Biochemist: The target is ubiquitin-conjugating enzyme E2 G2, one of the enzymes that carry ubiquitin on its way to other proteins. Two chains matter here.
Target sequence: MAEYKQLTLNPPEGIVAGPMNEENFFEWEALIMGPEDTCFEFGVFPAILSFPLDYPLSPPKMRFTCEMFHPNIYPDGRVCISILHAPGDDPMGYESSAERWSPVQSVEKILLSVVSMLAEPNDESGANVDASKMWRDDREQFYRIAKQTVQKSLGL
Starting binder: DDDDEEEKEKKLFKIFFRIAIRFFEFYLHLITRNPGLYTPEEIEYLVYRFVRFVIRLIRAFIKKLQ

Structure prediction before any mutation:
Amino acid sequence: MAEYKQLTLNPPEGIVAGPMNEENFFEWEALIMGPEDTCFEFGVFPAILSFPLDYPLSPPKMRFTCEMFHPNIYPDGRVCISILHAPGDDPMGYESSAERWSPVQSVEKILLSVVSMLAEPNDESGANVDASKMWRDDREQFYRIAKQTVQKSLGL
Amino acid sequence: DDDDEEEKEKKLFKIFFRIAIRFFEFYLHLITRNPGLYTPEEIEYLVYRFVRFVIRLIRAFIKKLQ
């Protein structure tokens, strides 16, 4: 409750977020701008955050509603990063050094982690196999496709 | 060369406006869809946040034109 006003009124730079409607605070919409000086620079990426009934015990789920090409984003838009997974919910075998969800984490930290993920792609999760392989094996082509998705996000 | 520079500037200008419009629509949506959630002071602050975002966006685009 209080957290939604904090995030809406004082979000991380380049991010705006808030409840989709005043009847349901468990569904949030967000708009995330790609980090400056990265392959996602100037992209405008809409996303939905869905909070479980037992939040903050369980993390929210996050899904981009636009086309994304990134190792940690499933082709259907679901975001797959370690902070969105509770300890013991690790079917993908995340390394223990990666920060996981805990009730003391915040939605702000989640959004900052997503921005970090966009700024510095990695093959940590393998959520998008094509993107993970291209990040490893053909970085230049990865950048070209990422920039195409930036243009699509702007309607260009 | 001068034509290429002019074309680059036109593309950057187009990108700037697309970003600004997307964020303006989002802020407007927040304010209008959820009228009972925010006090007038909070709405004023949201407008301030949008203006600050646009100023930072302008600075980023000026940097790219240099």
How does this starting design sit?

Structural biologist: As two helices joined by a short loop. Helix 1 lies over the target's strands: binder F23 and F26 cover V16 and L31, I19 reaches F42 and V44, and R18 and R22 bond to the backbone near S153 and L154. The loop, N34 to Y38, meets Y4, E22 and F25. On helix 2, E42 pairs with the target's K5, R56 with E13, and K63 and K64 with its acids around D37. All of this, shapes and effects on binding alike, is computed from modelled interfaces, not measured in an experiment.

Biochemist: Take F26W+R49Q+A60M. F26 packs against V16, A17, E29, A30 and L31, R49 bonds to N10 and the backbone of P11, and A60 hardly meets E36.

Structural biologist: This mutant is predicted to boost binding, so it becomes the baseline. W26 keeps V16, A17 and L31, adds M20, and its side chain bonds to the backbone of E29. M60 now reaches M33, E36 and F42, while Q49 bonds to the backbone of L9. Larger side chains at 26 and 60 probably help by covering more surface, though the three swaps aren't separated.

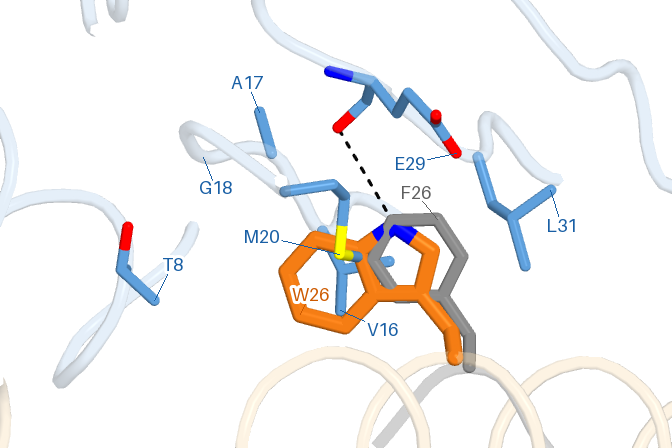
Close-up of F26W, with the old side chain gray, the new one orange, and the target's V16, A17, M20, E29 and L31 among the residues in blue. Here and below, any dashes link polar atoms that lie close in one sampled model; the text follows the consensus of the predictions, so the two can differ.

Biochemist: Next, F23N+H29F+N34K+K64H. F23 sits on G14, V16, L31 and V44; H29 touches M20; N34 bonds to the backbone of E22; K64 pairs with D37 and E41.

Structural biologist: Binding is predicted to diminish greatly, and the baseline stays. The model gives no reliable placement for the new side chains, so there are no contacts to read. One likely factor is N23, a polar residue facing a greasy patch.

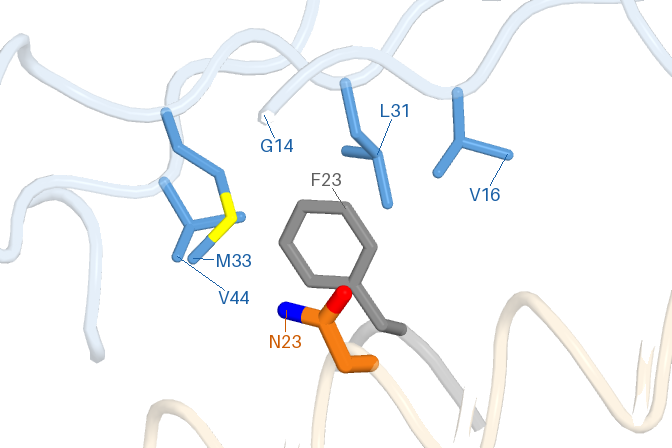
F23N beside the target's G14, V16, L31, M33 and V44.

Biochemist: What about W26H+R56K? W26 covers V16, A17, M20 and L31 and bonds to the backbone of E29. R56 forms a salt bridge with E13.

Structural biologist: That pair is predicted to diminish binding, so neither swap is kept. K56 holds the salt bridge, as another positive residue can. H26 still touches V16, E29, A30 and L31 but loses A17, M20 and the bond to E29's backbone. Histidine's smaller, more polar ring is the likelier weak point.

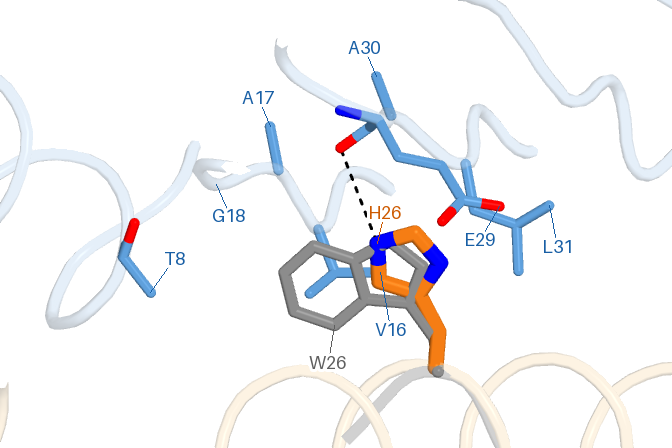
W26H near the target's V16, A17, G18, E29, A30 and L31.

Biochemist: Now R22Q+F23I+L28I+Y38L. R22 touches V44 and bonds to the backbone of S153, F23 has the greasy patch just described, L28 has no steady contact, and Y38 rests on K5.

Structural biologist: The baseline survives, because this mutant too is predicted to diminish binding. Q22 keeps its bond to S153 and L38 even adds L9. I23, however, is left with M33 alone. The loss of the aromatic ring there is a plausible cause, but four swaps changed together.

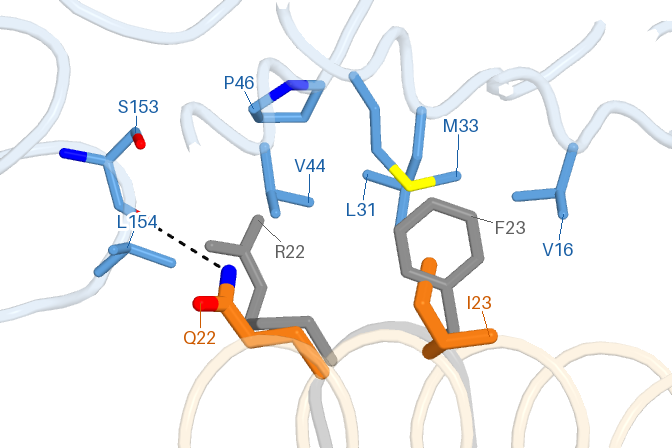
R22Q and F23I with the target's V16, L31, M33, V44, S153 and L154.

Biochemist: Consider R22I+W26F+Y27F. You've described R22 and W26; Y27 packs on V16.

Structural biologist: A drop in binding is predicted, and the baseline is unchanged. F27 keeps V16. I22 gains L154 but can't make the side-chain bond to S153's backbone, and F26 likewise gives up the one to E29. Losing two polar bonds may be the cost.

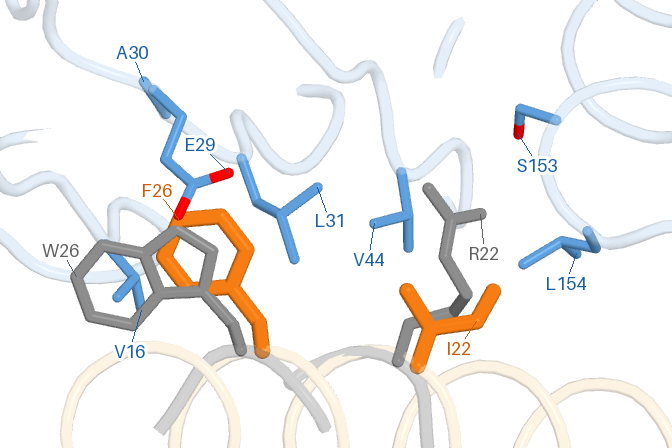
R22I and W26F, with the target's V16, E29, L31, V44, S153 and L154.

Biochemist: Try W26H+L57I, where L57 only grazes M33.

Structural biologist: Here binding is predicted to diminish sharply, so the baseline holds. H26 again trades A17, M20 and the E29 backbone bond for E29 and A30 contacts. I57 actually gains contact with M33, so the contacts don't account for such a large drop.

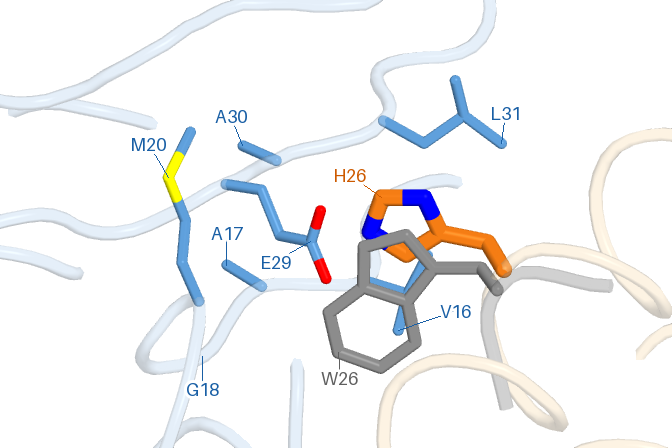
W26H against the target's V16, A17, M20, E29, A30 and L31.

Biochemist: Then R18E+I19M+Y38E+Q49F. R18 bonds to the backbone of L154 and G155, I19 packs on M33, F42 and V44, Y38 rests on K5, and Q49 bonds to the backbone of L9.

Structural biologist: This one is predicted to cost a great deal of binding, and nothing carries forward. No trustworthy pose comes with it. The swap at 18 reverses the charge of a residue that anchors helix 1, which probably hurts, but the other three can't be cleared.

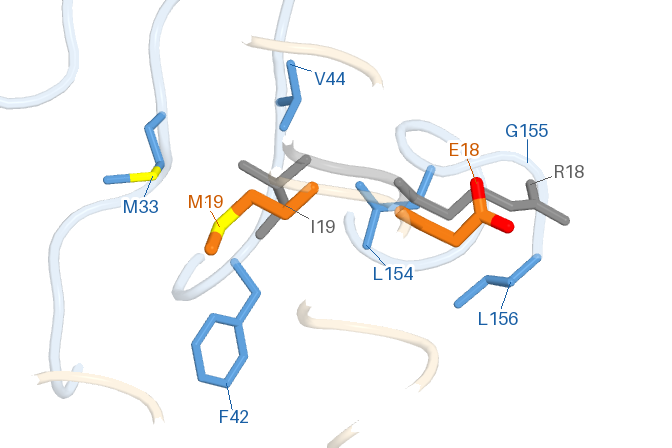
R18E and I19M near the target's M33, F42, V44, L154, G155 and L156.

Biochemist: And R22I+W26H, two swaps we've met in other company?

Structural biologist: Together they're predicted to diminish binding, leaving the baseline in place. I22 packs on L31, V44 and L154 without the S153 bond. H26 keeps V16, E29 and L31 but misses A17, M20 and the backbone bond. Both positions exchange a polar bond for contact alone, a likely reason.

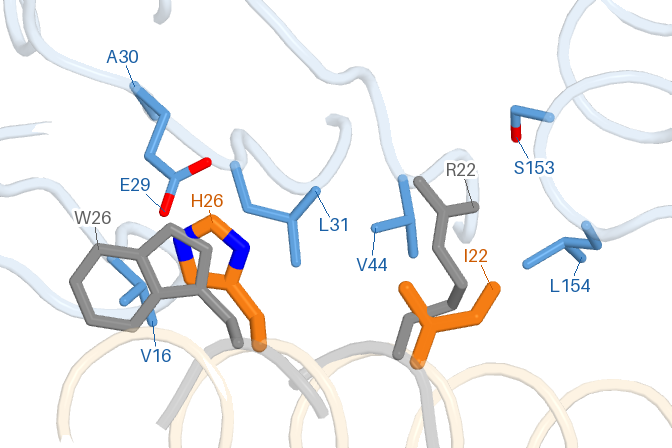
R22I and W26H with the target's V16, E29, L31, V44, S153 and L154.

Biochemist: How does K14I+R22Y+W26T+N34H fare? K14 packs on L156; the others have their familiar contacts.

Structural biologist: Badly: binding is predicted to fall by a wide margin, so the baseline stands. H34 keeps its bond to E22's backbone and adds N21. But I14 scarcely meets L156, Y22 loses S153, and T26 retains only V16. Threonine is probably too small to cover tryptophan's surface.

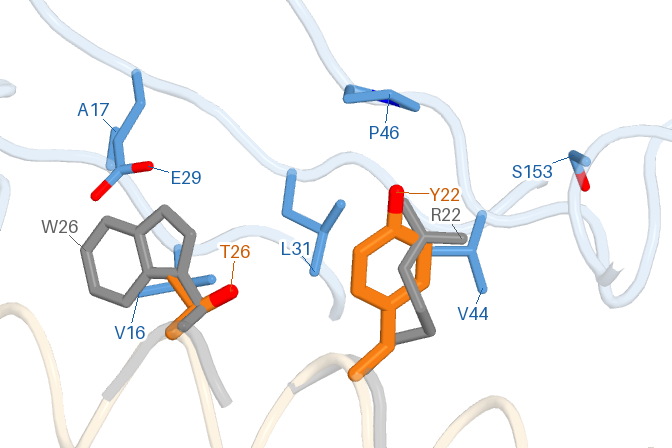
R22Y and W26T near the target's V16, A17, E29, L31, V44 and S153.

Biochemist: What of R22I+R33N? R33 only brushes M20 and E22.

Structural biologist: Binding is predicted to stay about the same, so the baseline isn't replaced. N33 brushes the same two residues. I22 loses the bond to S153's backbone but gains L31 and L154, and greasy contact may offset the lost polar one. Position 22 looks more tolerant than the earlier mutants suggested, unless N33 is compensating.

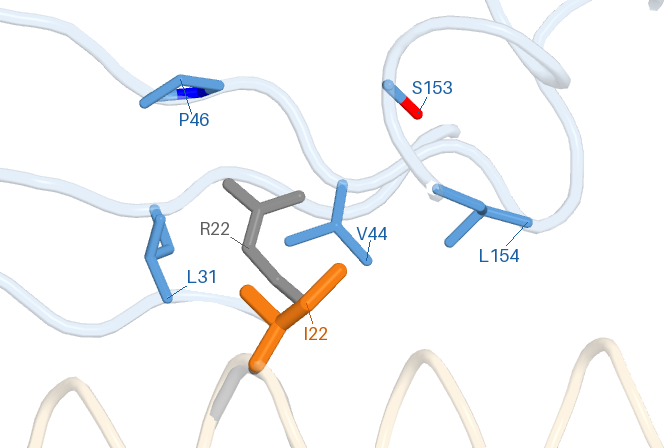
R22I beside the target's L31, V44, S153 and L154.

Biochemist: Next is R18K+F23M+L37G+K64R. L37 packs on Y4, K5 and F25, and its backbone bonds to K5.

Structural biologist: A severe loss of binding is predicted, and the baseline remains. The model can't place these side chains confidently. K18 and R64 keep their positive charge, so G37, which has no side chain to fill the spot among Y4, K5 and F25, is a more obvious suspect. M23 also gives up an aromatic ring.

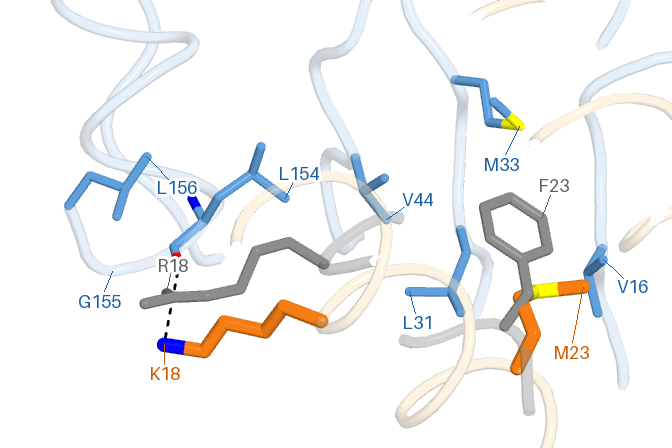
R18K and F23M with the target's V16, L31, M33, V44, L154 and G155.

Biochemist: Now L37F+E42Y. E42 packs on K5 and L9 and makes a salt bridge with K5.

Structural biologist: The mutant is predicted to bind far more weakly, so both swaps are dropped. Again there's no dependable pose. Y42 has no negative charge to offer K5, which is a likely part of the loss; whether F37 is too bulky can't be told apart from it.

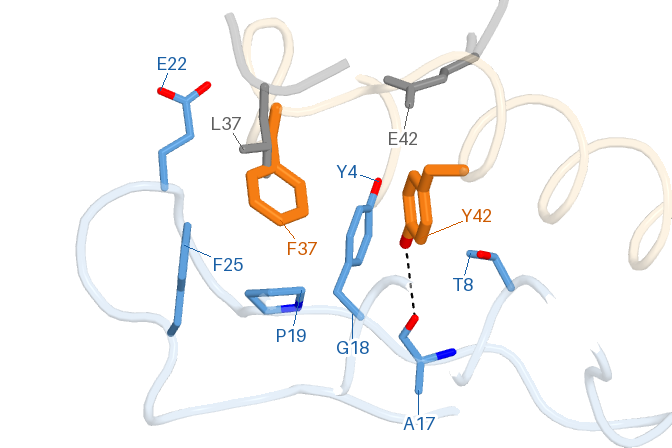
L37F and E42Y near the target's Y4, T8, P19, E22 and F25.

Biochemist: Then I15L+F23Y+Q49I+L57Y. I15 packs on F42 and L154, and the other three are as before.

Structural biologist: Binding is predicted to diminish heavily, and the baseline is kept. The pose is too uncertain to interpret. Y23 keeps the ring but brings a hydroxyl to a greasy patch, and I49 can't bond through its side chain to L9's backbone. Either could contribute.

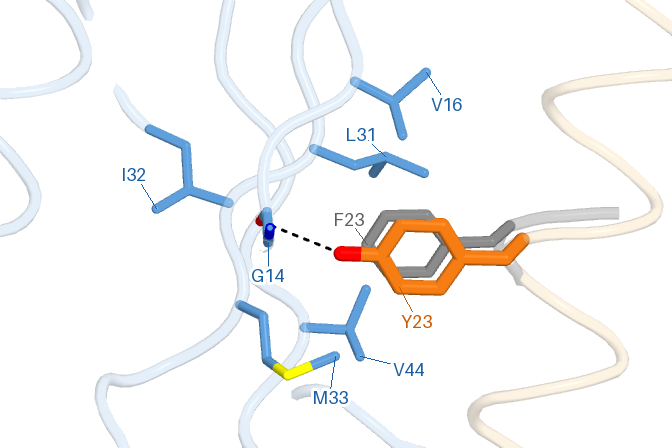
F23Y against the target's G14, V16, L31, M33 and V44.

Biochemist: Take R22K+Y38F+R56K+F61I, where F61 packs on F42.

Structural biologist: This mutant is predicted to boost binding and becomes the new baseline. K22 keeps the S153 bond and adds L154, K56 keeps its salt bridge with E13, and I61 stays on F42. F38 moves from K5 to T8 and L9, where a ring without a hydroxyl probably suits the greasier contact. No single swap can claim the gain.

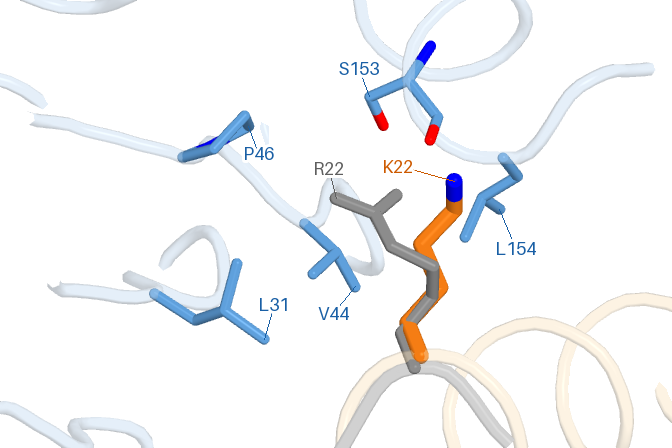
R22K with the target's L31, V44, S153 and L154.

Biochemist: Against that baseline, R18Q+F23A+W26H. R18 now also touches L156, F23 covers V16, L31 and V44, and W26 covers V16, A17, G18 and L31.

Structural biologist: Binding is predicted to diminish strongly, so the baseline stays put. Q18 keeps only L154, A23 barely meets L31, and H26 loses A17 and G18. Alanine is probably far too small for the space phenylalanine filled.

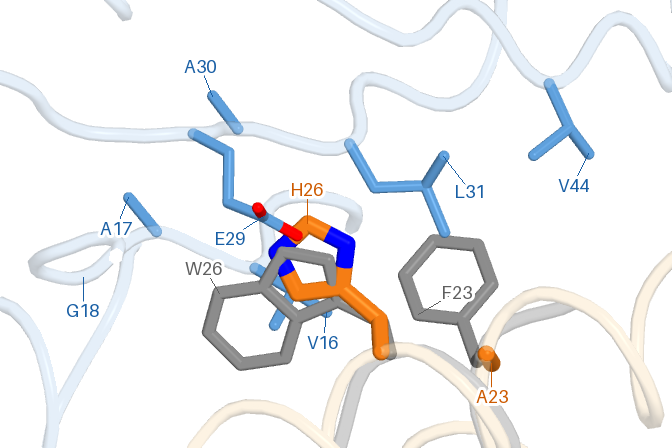
F23A and W26H near the target's V16, A17, G18, E29, L31 and V44.

Biochemist: What about L12Y+H29R? L12 packs on F42, while binder H29 has no steady contact.

Structural biologist: Both are carried forward, since the pair is predicted to boost binding. Y12 stays on F42, ring to ring. Binder R29 forms a salt bridge with the target's E29, and that new pairing of opposite charges is the clearest likely benefit.

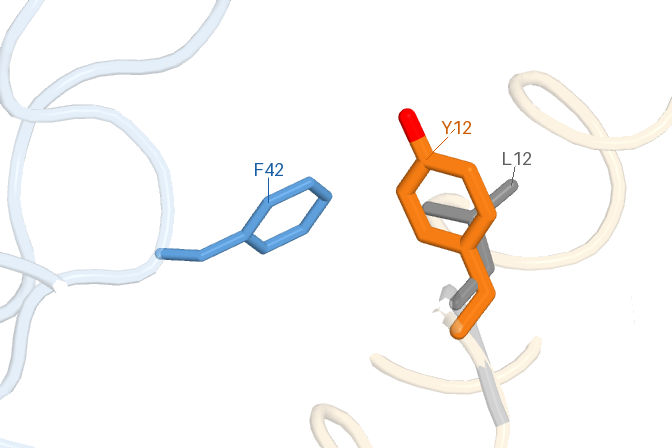
L12Y beside the target's F42.

Biochemist: With those in place, Y12K+K14Q+E42R+K64I. Y12 is on F42, K14 on L156, E42 on K5 and L9, and K64 on F42, D37 and E41.

Structural biologist: A steep fall in binding is predicted, and the baseline holds. The pose isn't reliable, but the charges are telling: R42 would set positive against K5, and I64 has nothing to pair with D37 and E41.

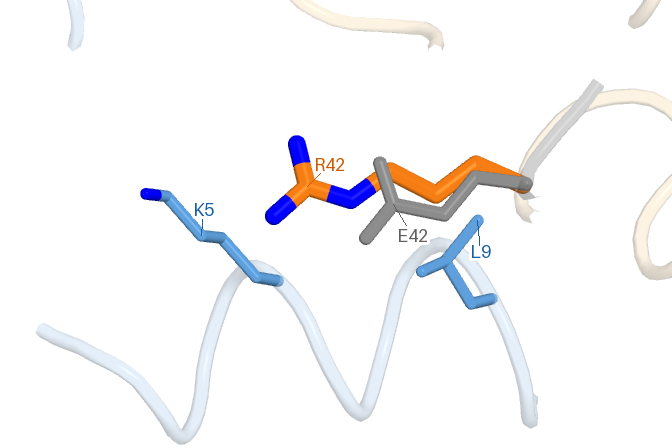
E42R near the target's K5 and L9.

Biochemist: And R18Q+F38I? R18 bonds to the backbone of L154 and G155, and F38 packs on T8 and L9.

Structural biologist: It's predicted to diminish binding, so the baseline is untouched. Q18 still packs on L154 and L156 but loses both backbone bonds, and I38 has no steady contact. The shorter, uncharged side chain at 18 and the missing ring at 38 may both matter.

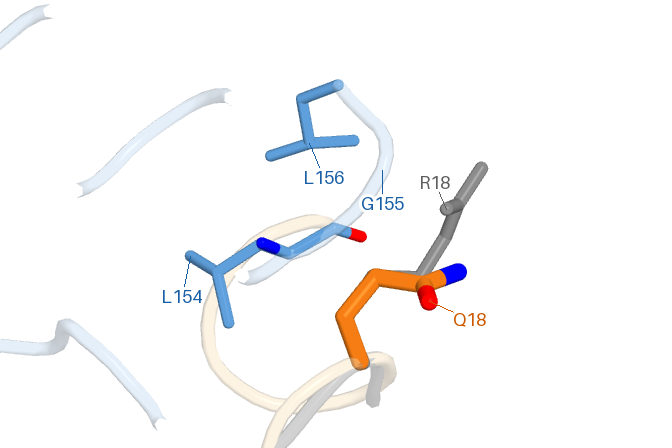
R18Q with the target's L154, G155 and L156.

Biochemist: Finally, W26H+F50H. W26 touches V16, A17, G18, E29 and L31 and bonds to E29's backbone; F50 has no steady contact.

Structural biologist: Once more binding is predicted to diminish, and the baseline stays. H26 keeps the E29 bond this time but loses A17 and G18, so reduced coverage is the likelier problem at 26. H50 touches nothing steadily, so its share is unclear.

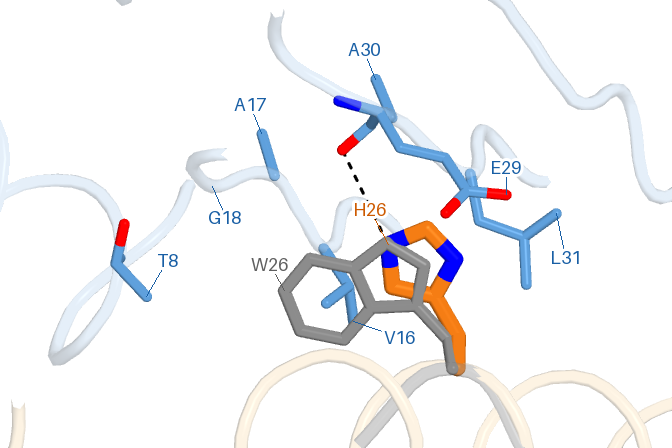
W26H with the target's V16, A17, G18, E29, A30 and L31.

Biochemist: So which design ends up best?

Structural biologist: The one with L12Y, R22K, F26W, H29R, Y38F, R49Q, R56K, A60M and F61I, predicted to bind far better than the start.
Final binder: DDDDEEEKEKKYFKIFFRIAIKFFEWYLRLITRNPGLFTPEEIEYLVYQFVRFVIKLIRMIIKKLQ

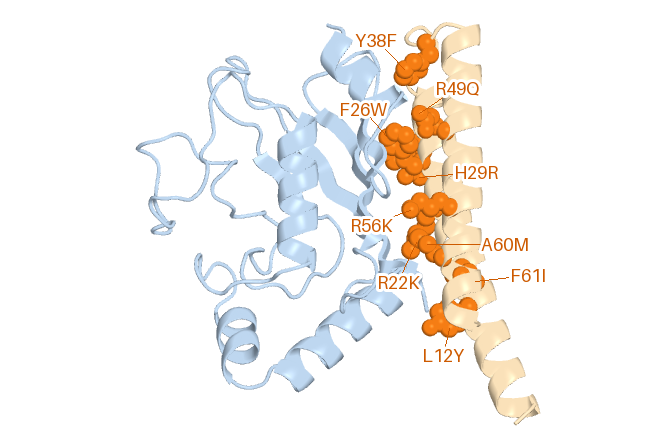
The whole final complex, with the target pale blue, the binder pale orange, and the side chains that differ from the start as orange spheres.

Biochemist: What does this target want from a binder?

Structural biologist: On helix 1, the predictions favor a broad aromatic at 26, with tryptophan ahead of phenylalanine, histidine and threonine in every mutant tried. They favor phenylalanine at 23, where asparagine, isoleucine, methionine, tyrosine and alanine all appear in losing mutants. Arginine at 18 suits the backbone of L154 and G155; position 22 is more forgiving. Y12 suits F42, and R29 answers the target's E29.

In the loop, keep leucine at 37 and a greasy ring at 38. On helix 2, keep an acid at 42 for K5, a base at 56 for E13, and bases at 63 and 64 for E36, D37 and E41. M60 and I61 cover F42.

Avoid small or polar residues over the V16 and L31 patch, positive charge facing K5, and loss of positive charge near the target's acids. Most swaps came in groups, so these are leanings, and whether any of these designs really binds is unknown.